# Reading a minibinder's interface with a YceI-like protein

The starting design is a 63-residue minibinder with a helix and four strands. It lays its sheet against a bacterial lipid/polyisoprenoid-binding YceI-like domain-containing protein. All structures here are computer models, and every effect on binding is predicted from them rather than measured.

Target: MHTRAIAWAAAFAVVAAVACSKDESHDTRKAPAPAKTEAAKPATSAAAPAAASPLAEVAGTYEIDPTHTQVIFRVKHLGVSYQYGRFNKTSGKLSLDADPAKSSVELTIDAGSVYTADQKRDTHLKSPDFFDVKQFPQITFKSTRVKALGGNKFEVAGDLTLHGTTKPVTLQAELTGSGKDPWGGFRVGFEARTKVKRSDFGMTFMLDGLGDEVDIMATLEAVKK

Starting binder: MLTKEEIVEILKKYYKKKGYKFSSLYDDDDDELYVFFFFSDKNTVLVEIFDKNGKFKDFDIII

Structure prediction before any mutation:
């Protein structure tokens, strides 16, 4: 039992009393200082077998079904437990080719759709302390490279844009199923996992009480165009 | 009627002497203003909630 009632009464009285000063200070000092690049020579690939890919039977273009797609994250809270959240609004497309190297995915997430089953926590996550959704309303992933790992498994490298910062990340993905649906369409399902550090994306609030490492799992279903 | 900026400044002054620092705010223009304070010694987040007219609605510790 905390002093919630006492703080409520005190806060009410203070706000009702007076507004005295406005003090808004915003320091925009920052310039990213990228190291320049020396061009590295491209390496040649020795392997070229596209025919072993399970994507051959599902090749085509697909639209993600947002009603059967979930992006879930978890973070360690106080070193004690994992807390889970999800985003309720997503969209995107897949282009699947018999050669996985020609395949691609683009995913867009409405950052304001974050959901943890606690409205006050969800509101805090939308604030400048975390996702800052008024400034950065979208989280996006755009694949840059897809590589078969054998079986139905793939490594998907791409650019994750989160909180206004874009970083390369690698997903471990699996084709979980495909087939005709009862409505005349054809569907594929995928599951993908990765880990990121939220500090790499400038989300540094409460790093000593809320873990830096975030586990991400996406499960999606998409409909062939 | 106090502005959002005036509310925040009053709360900063009040909570500073209790060891809480202003962290952020979220203005849900059609509904509520949320003002977040942080007490780093205990990893504690406090929120004060006001309606769209600046009237106090609620307070909580949400950590």
């Amino acid at each position: 039992m905390h002093t919630r009632a006492i703080a409520w009464a005190a806060a009410f009285a203070v706000v009702a009393a007076v507004a005295c000063s406005k003090d808004e200070s915003h320091d925009t000092r920052k310039a990213p200082a990228p190291a320049k690049t020396e061009a590295a020579k491209p390496a040649t690939s020795a392997a070229a077998p596209a025919a072993a890919s399970p994507l051959a039977e599902v090749a085509g273009t697909y639209e993600i079904d947002p009603t059967h797609t979930q992006v879930i994250f978890r973070v360690k809270h106080l070193g004690v437990s994992y807390q889970y959240g999800r985003f309720n609004k997503t969209s995107g497309k897949l282009s699947l080719d018999a050669d996985p190297a020609k395949s691609s995915v683009e995913l867009t997430i409405d950052a304001g759709s974050v959901y943890t089953a606690d409205q006050k926590r969800d509101t805090h996550l939308k604030s400048p302390d975390f996702f800052d959704v008024k400034q950065f309303p979208q989280i996006t992933f755009k694949s840059t490279r897809v590589k078969a790992l054998g079986g139905n498994k793939f490594e998907v490298a791409g650019d994750l844009t989160l909180h206004g910062t874009t970083k390369p990340v690698t997903l471990q993905a699996e084709l979980t199923g495909s087939g005709k649906d009862p409505w005349g369409g054809f569907r594929v399902g995928f599951e993908a996992r990765t880990k990121v550090k939220r500090s790499d994306f400038g989300m540094t609030f409460m790093l000593d009480g809320l873990g830096d490492e975030v586990d991400i799992m996406a499960t999606l279903e998409a409909v062939k165009k | 009627m106090l502005t959002k900026e005036e509310i925040v400044e009053i709360l900063k002054k009040y909570y500073k002497k209790k060891g809480y620092k202003f962290s952020s705010l979220y203005d849900d223009d059609d509904d509520e203003l949320y003002v977040f304070f942080f007490f780093s010694d205990k990893n504690t987040v406090l929120v004060e909630i006001f309606d769209k007219n600046g009237k106090f609605k609620d307070f909580d510790i949400i950590i």

Binder strand 1 runs along target residues 123–134, strand 2 reaches from the target helix bearing Thr123 and His124 to a loop carrying Phe205 and Met206, and strands 3 and 4 gather around target Lys120. Mutations are always in the binder, and each design is compared with its parent, the best design so far.

## The outer strands

The first design is Ile7→Ser + Ser23→Arg + Ile61→Asp. Ser23 hydrogen-bonds to target Asp129, while neither isoleucine has a steady contact. According to the prediction, this variant binds far worse than the parent. It finds no reliable placement on the target. Making two hydrophobic positions polar may undermine the fold, though the arginine could also be responsible.

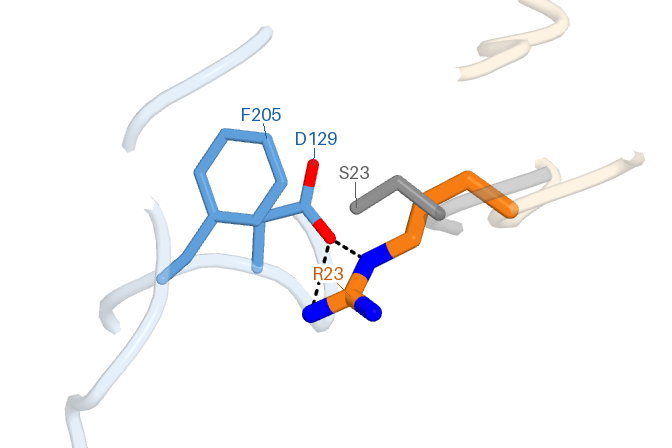
Ser23→Arg beside target Asp129 and Phe205, with the old side chain gray, the new one orange and target residues blue, as in all close-ups. Each close-up shows one of several predicted models, with close polar atoms joined by dashes; the text follows the consensus of the predictions, so the two can differ.

Ile63→Ala shortens the last residue, which rests on target Met206. The mutation is predicted to favor binding and is carried forward. Alanine only grazes target His77 and Met206, suggesting that a small side chain fits this edge more comfortably.

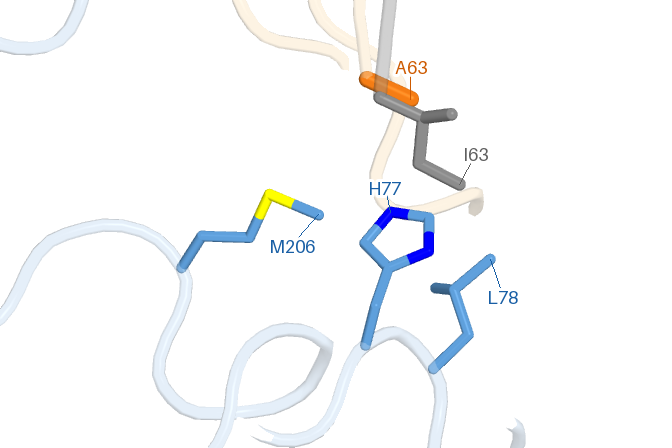
Ile63→Ala with target His77, Leu78 and Met206.

In Tyr15→Leu + Tyr26→Asp, Tyr15 has no steady contact, whereas Tyr26 lies against target Thr123, Lys126, Ser127 and Lys134. Predicted binding trails the parent's by far, and no dependable pose emerges. A short carboxylate probably cannot replace the ring's broad surface, although the mutations are not tested separately.

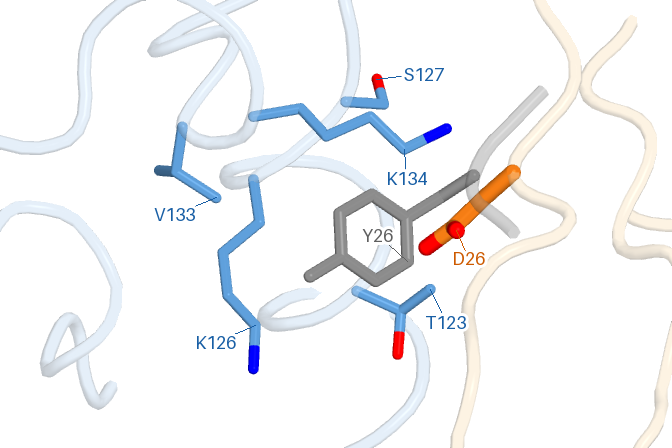
Tyr26→Asp with target Thr123, Lys126, Ser127, Val133 and Lys134.

Ile10→Met + Lys55→Arg + Phe59→Tyr alters two residues without steady contacts and one, Phe59, that brushes target Lys120. The model has this variant binding much like the parent, which stays. The pose shifts, Tyr59 also skims target Phe12 and Ala13, and binder Tyr34 leaves Lys120. These conservative swaps apparently add little.

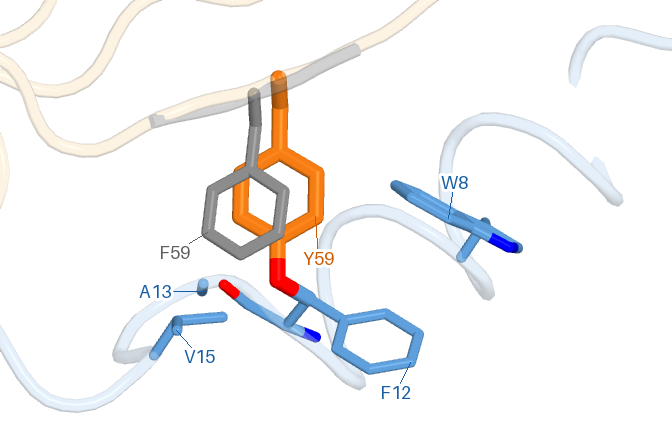
Phe59→Tyr with target Trp8, Phe12, Ala13 and Val15.

Asp27→Thr + Phe59→Val changes that phenylalanine and an aspartate whose backbone hydrogen-bonds to target Lys134. The pair is computed to be favorable, giving a new parent. Thr27 keeps the backbone bond, Val59 has no steady contact, and binder Tyr34 leaves Lys120 as the pose shifts. Both new residues are β-branched and may suit their strands, but neither can be credited alone.

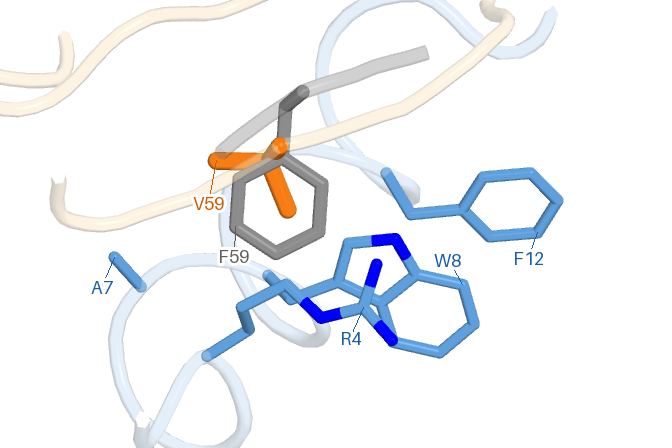
Phe59→Val with target Arg4, Ala7, Trp8 and Phe12.

## Strand 1 and the central sheet

Next comes Ser24→His + Asn53→His. Ser24 hydrogen-bonds to target Ser127 and Asp129 and sits against Pro128; Asn53 has no steady contact. Modelled binding falls far behind the parent's, with no convincing pose. An imidazole is probably too large for the niche that the serine hydroxyl occupies.

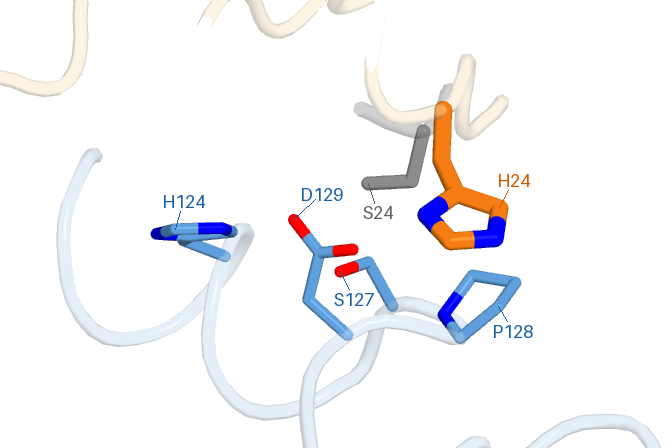
Ser24→His with target His124, Ser127, Pro128 and Asp129.

In Tyr14→Lys + Ser23→Ala + Phe38→Leu, the old residues touch target Ala10, Asp129, and the Phe205–Met206 pair, respectively. By the prediction, this variant binds better, and it becomes the parent. The pose shifts: Lys14 has no steady contact, Ala23 meets Phe205, Leu38 retains both partners, and binder Asn43 leaves Met206. A better nonpolar fit around Phe205 is plausible, though the individual contributions are unknown.

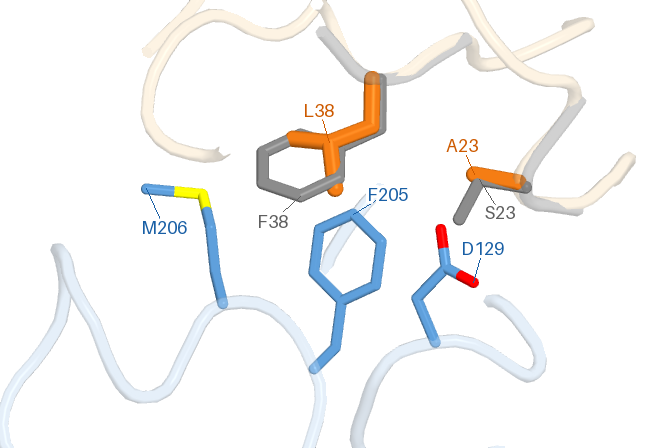
Phe38→Leu and Ser23→Ala with target Asp129, Phe205 and Met206.

## The binder's loops and strand 2

Asp41→Glu lengthens a loop residue with no steady target contact. It is predicted to be unfavorable and is dropped. Glu41 makes no contact either, yet the pose moves. Binder Asp29 gains a salt bridge to target Lys134, and binder Val35 and Phe37 reach Thr123, while Tyr26 loses Val133 and Tyr34 loses Gln119 and Thr123. Why so mild a change moves the binder is unclear.

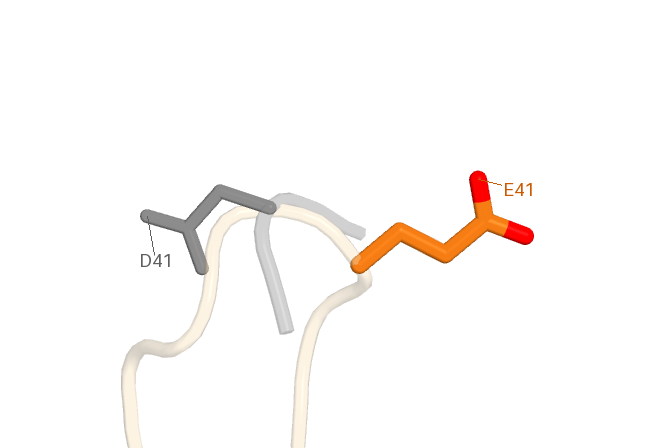
Asp41→Glu, with the old binder laid onto the new pose and no target residue near enough to draw.

Asp31→Gly removes a strand 2 side chain that has no steady partner on the target. Computed binding resembles that of the parent, which is retained. Glycine also stays clear of the target, so this side chain seems dispensable.

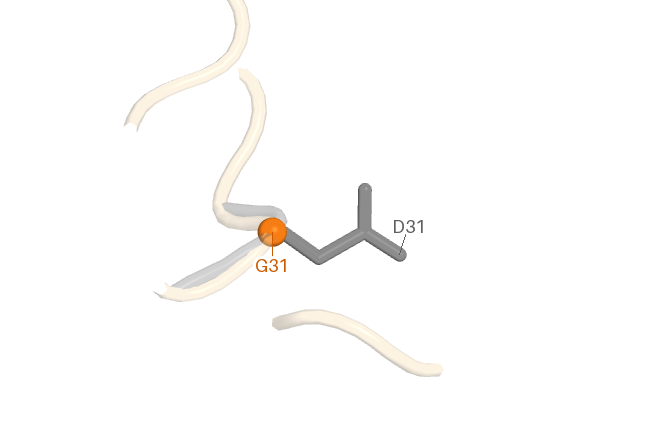
Asp31→Gly, with no target residue close enough to show.

Thr27→Gln + Phe36→Asn changes the residue bonded to target Lys134 and a ring covering target Thr123, His124 and Ser127. The variant is expected to bind worse than the parent. Gln27 preserves the backbone bond, but Asn36 touches only His124, and binder Leu38 loses Met206. Reduced coverage of the target helix is the likelier cause.

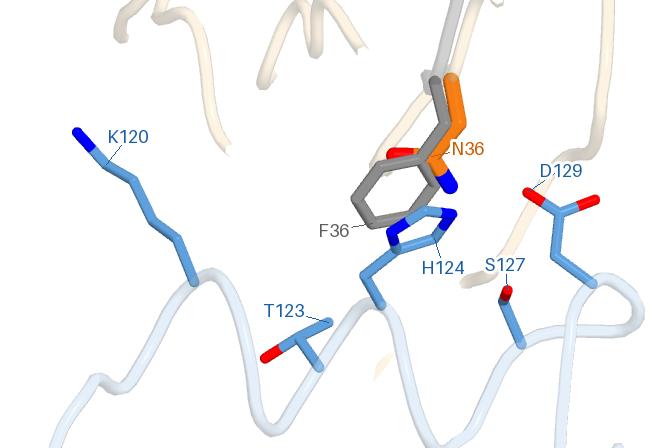
Phe36→Asn with target Lys120, Thr123, His124, Ser127 and Asp129.

Thr44→Glu places a charge at a strand 3 position without steady contacts. It is neutral for predicted binding and is not kept. Glu44 stays off the target, and although neighboring Asn43 gains packing against target Asp208 and Gly209, this seems to matter little.

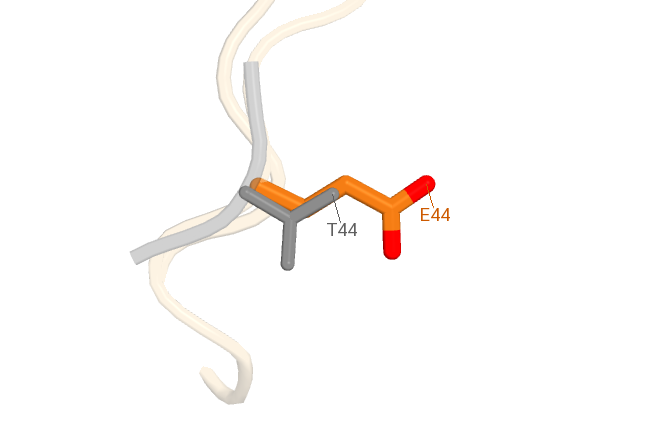
Thr44→Glu, with no target residue within drawing range.

## The tyrosines and the surroundings of Lys120

In Tyr26→Glu + Asp60→Glu, Tyr26 spans target Thr123, Lys126, Ser127, Val133 and Lys134, and Asp60 forms a salt bridge with target Lys120. Predicted binding lags far behind the parent's. Glu60 keeps its bridge, and Glu26 forms one with Lys134 but gives up Lys126 and Val133. Binder Thr27 loses its backbone bond, and Phe36 and Leu38 lose some packing. New charge pairing and gains around binder Asp28 and Tyr34 apparently cannot compensate.

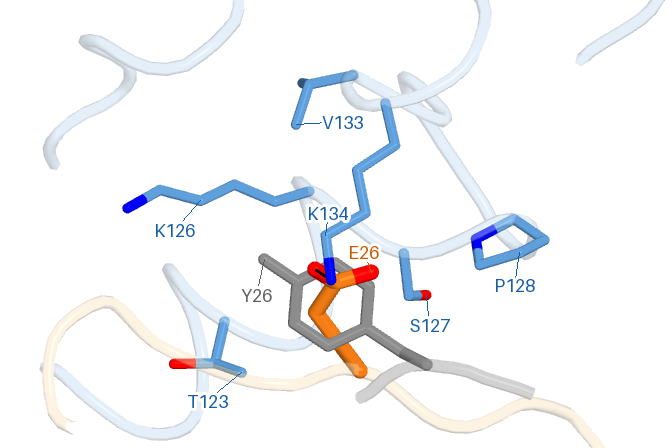
Tyr26→Glu with target Thr123, Lys126, Ser127, Pro128, Val133 and Lys134.

Consider Tyr34→Gln + Leu38→Asp + Asn43→Tyr. Tyr34 hydrogen-bonds to target Gln119 and rests on Thr123, Leu38 covers Phe205 and Met206, and Asn43 touches Leu78 and bonds to the Gly209 backbone. The model predicts much weaker binding than the parent's. Both hydrogen bonds vanish, as does binder Ser24's bond to Ser127, and positions 38 and 63 lose Met206. A carboxylate against the nonpolar patch is probably one of several costs.

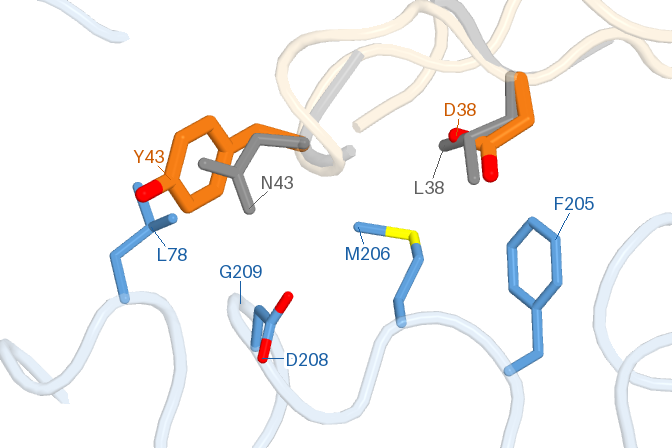
Asn43→Tyr and Leu38→Asp with target Leu78, Phe205, Met206, Asp208 and Gly209, the old binder laid onto the new pose.

Tyr26→Phe + Tyr34→Phe + Val47→Pro removes the hydroxyls from both interface tyrosines and replaces a valine that grazes target Lys120. The combination is computed to be strongly unfavorable. Phe26 keeps the tyrosine's contacts, but Phe34 cannot bond to Gln119, Pro47 has no steady contact, and binder Ala63 loses Met206. Proline lacks a backbone NH and may disrupt strand 3, so the hydroxyls' value remains uncertain.

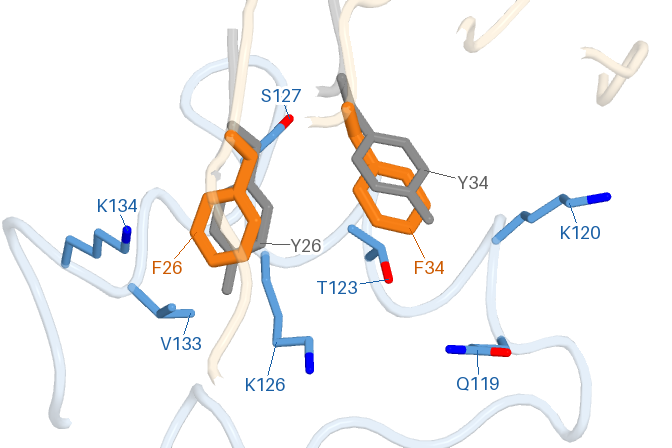
Tyr26→Phe and Tyr34→Phe with target Gln119, Lys120, Thr123, Lys126, Ser127, Val133 and Lys134.

Ile49→Phe enlarges a residue lying against target Lys120. Binding is predicted to fall short of the parent's. The ring still touches the lysine, but binder Leu38 loses Met206, hinting that extra bulk disturbs the sheet's seating.

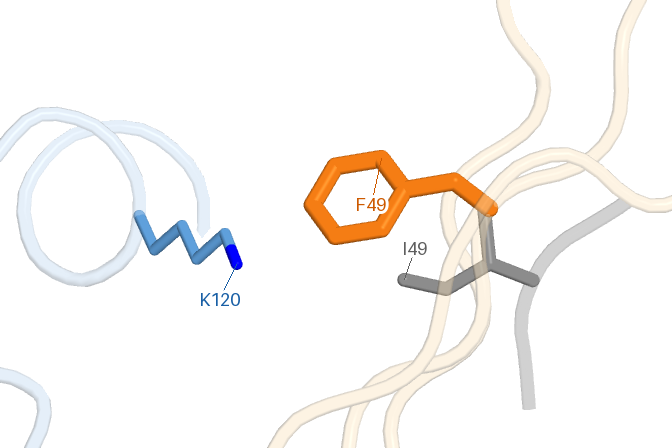
Ile49→Phe beside target Lys120.

Tyr34→Arg + Asp60→Tyr replaces the partners of target Gln119 and Lys120. According to the model, the variant binds far worse than the parent. Arg34 retains only Thr123, Tyr60 touches Lys120 without a salt bridge, and binder Ser24, Tyr26 and Phe36 each lose a contact. Removing an acid and adding a base probably suits this lysine-rich surface poorly.

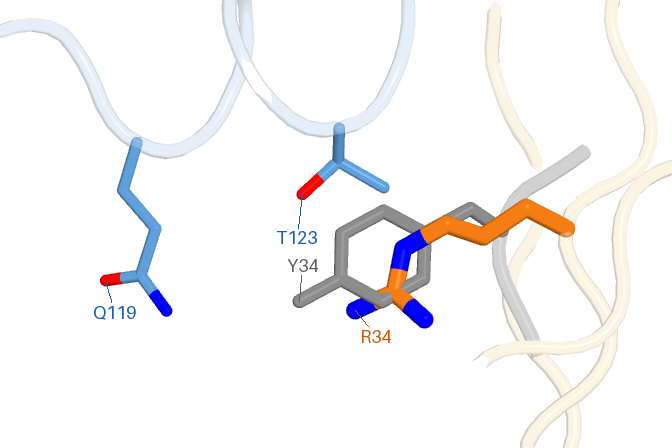
Tyr34→Arg with target Gln119 and Thr123.

Tyr26→Leu + Leu38→Ile + Ile62→Ala reshapes the residues against target 123–134, the Phe205–Met206 pair, and Lys120 and His124, respectively. The set is strongly unfavorable for predicted binding. Leu26 misses Val133 and Lys134, Ile38 misses Met206, and Ala62 has no steady contact. Binder Thr27's backbone bond also goes, although Tyr34 regains Lys120. Nonpolar character alone seems insufficient without the matching reach and shape.

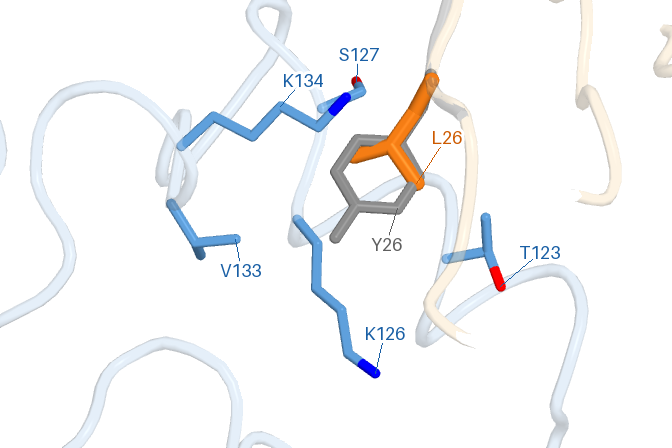
Tyr26→Leu with target Thr123, Lys126, Ser127, Val133 and Lys134.

## What this target wants

The best design carries Tyr14→Lys + Ser23→Ala + Asp27→Thr + Phe38→Leu + Phe59→Val + Ile63→Ala. It is predicted to bind far better than the start, and its interface is modelled with confidence.

Final binder: MLTKEEIVEILKKKYKKKGYKFASLYTDDDDELYVFFLFSDKNTVLVEIFDKNGKFKDVDIIA

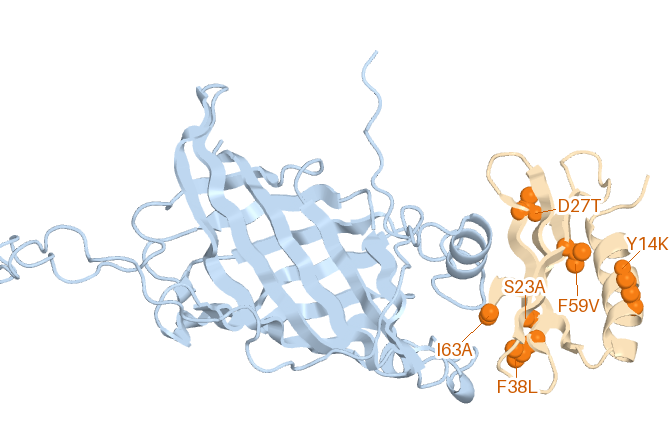
The final complex, with the target pale blue, the binder pale orange and side chains that differ from the start as orange spheres.

The predictions favor aromatic binder residues along target residues 119–134: Tyr26 reaching Val133 and Lys134, Phe36 over Thr123 and His124, and Tyr34 bonding to Gln119. Beside them, they favor a small hydroxyl at binder position 24 for target Ser127 and Asp129, and a backbone bond from position 27 to Lys134.

Target Phe205 and Met206 appear to suit compact nonpolar partners, here binder Ala23, Leu38, Val45 and Ala63, with Asn43 bonding to target Gly209 nearby. Target Lys120 is best served in these models by binder acids at 58 and 60 and isoleucines at 49 and 62.

The predictions discourage short or charged replacements for the aromatics, bulk at 24 or 49, charge at 38, proline within the sheet, and even lengthening Asp41. Most of these preferences rest on combined mutations; among the changes tested alone, only trimming Ile63 to alanine improves predicted binding.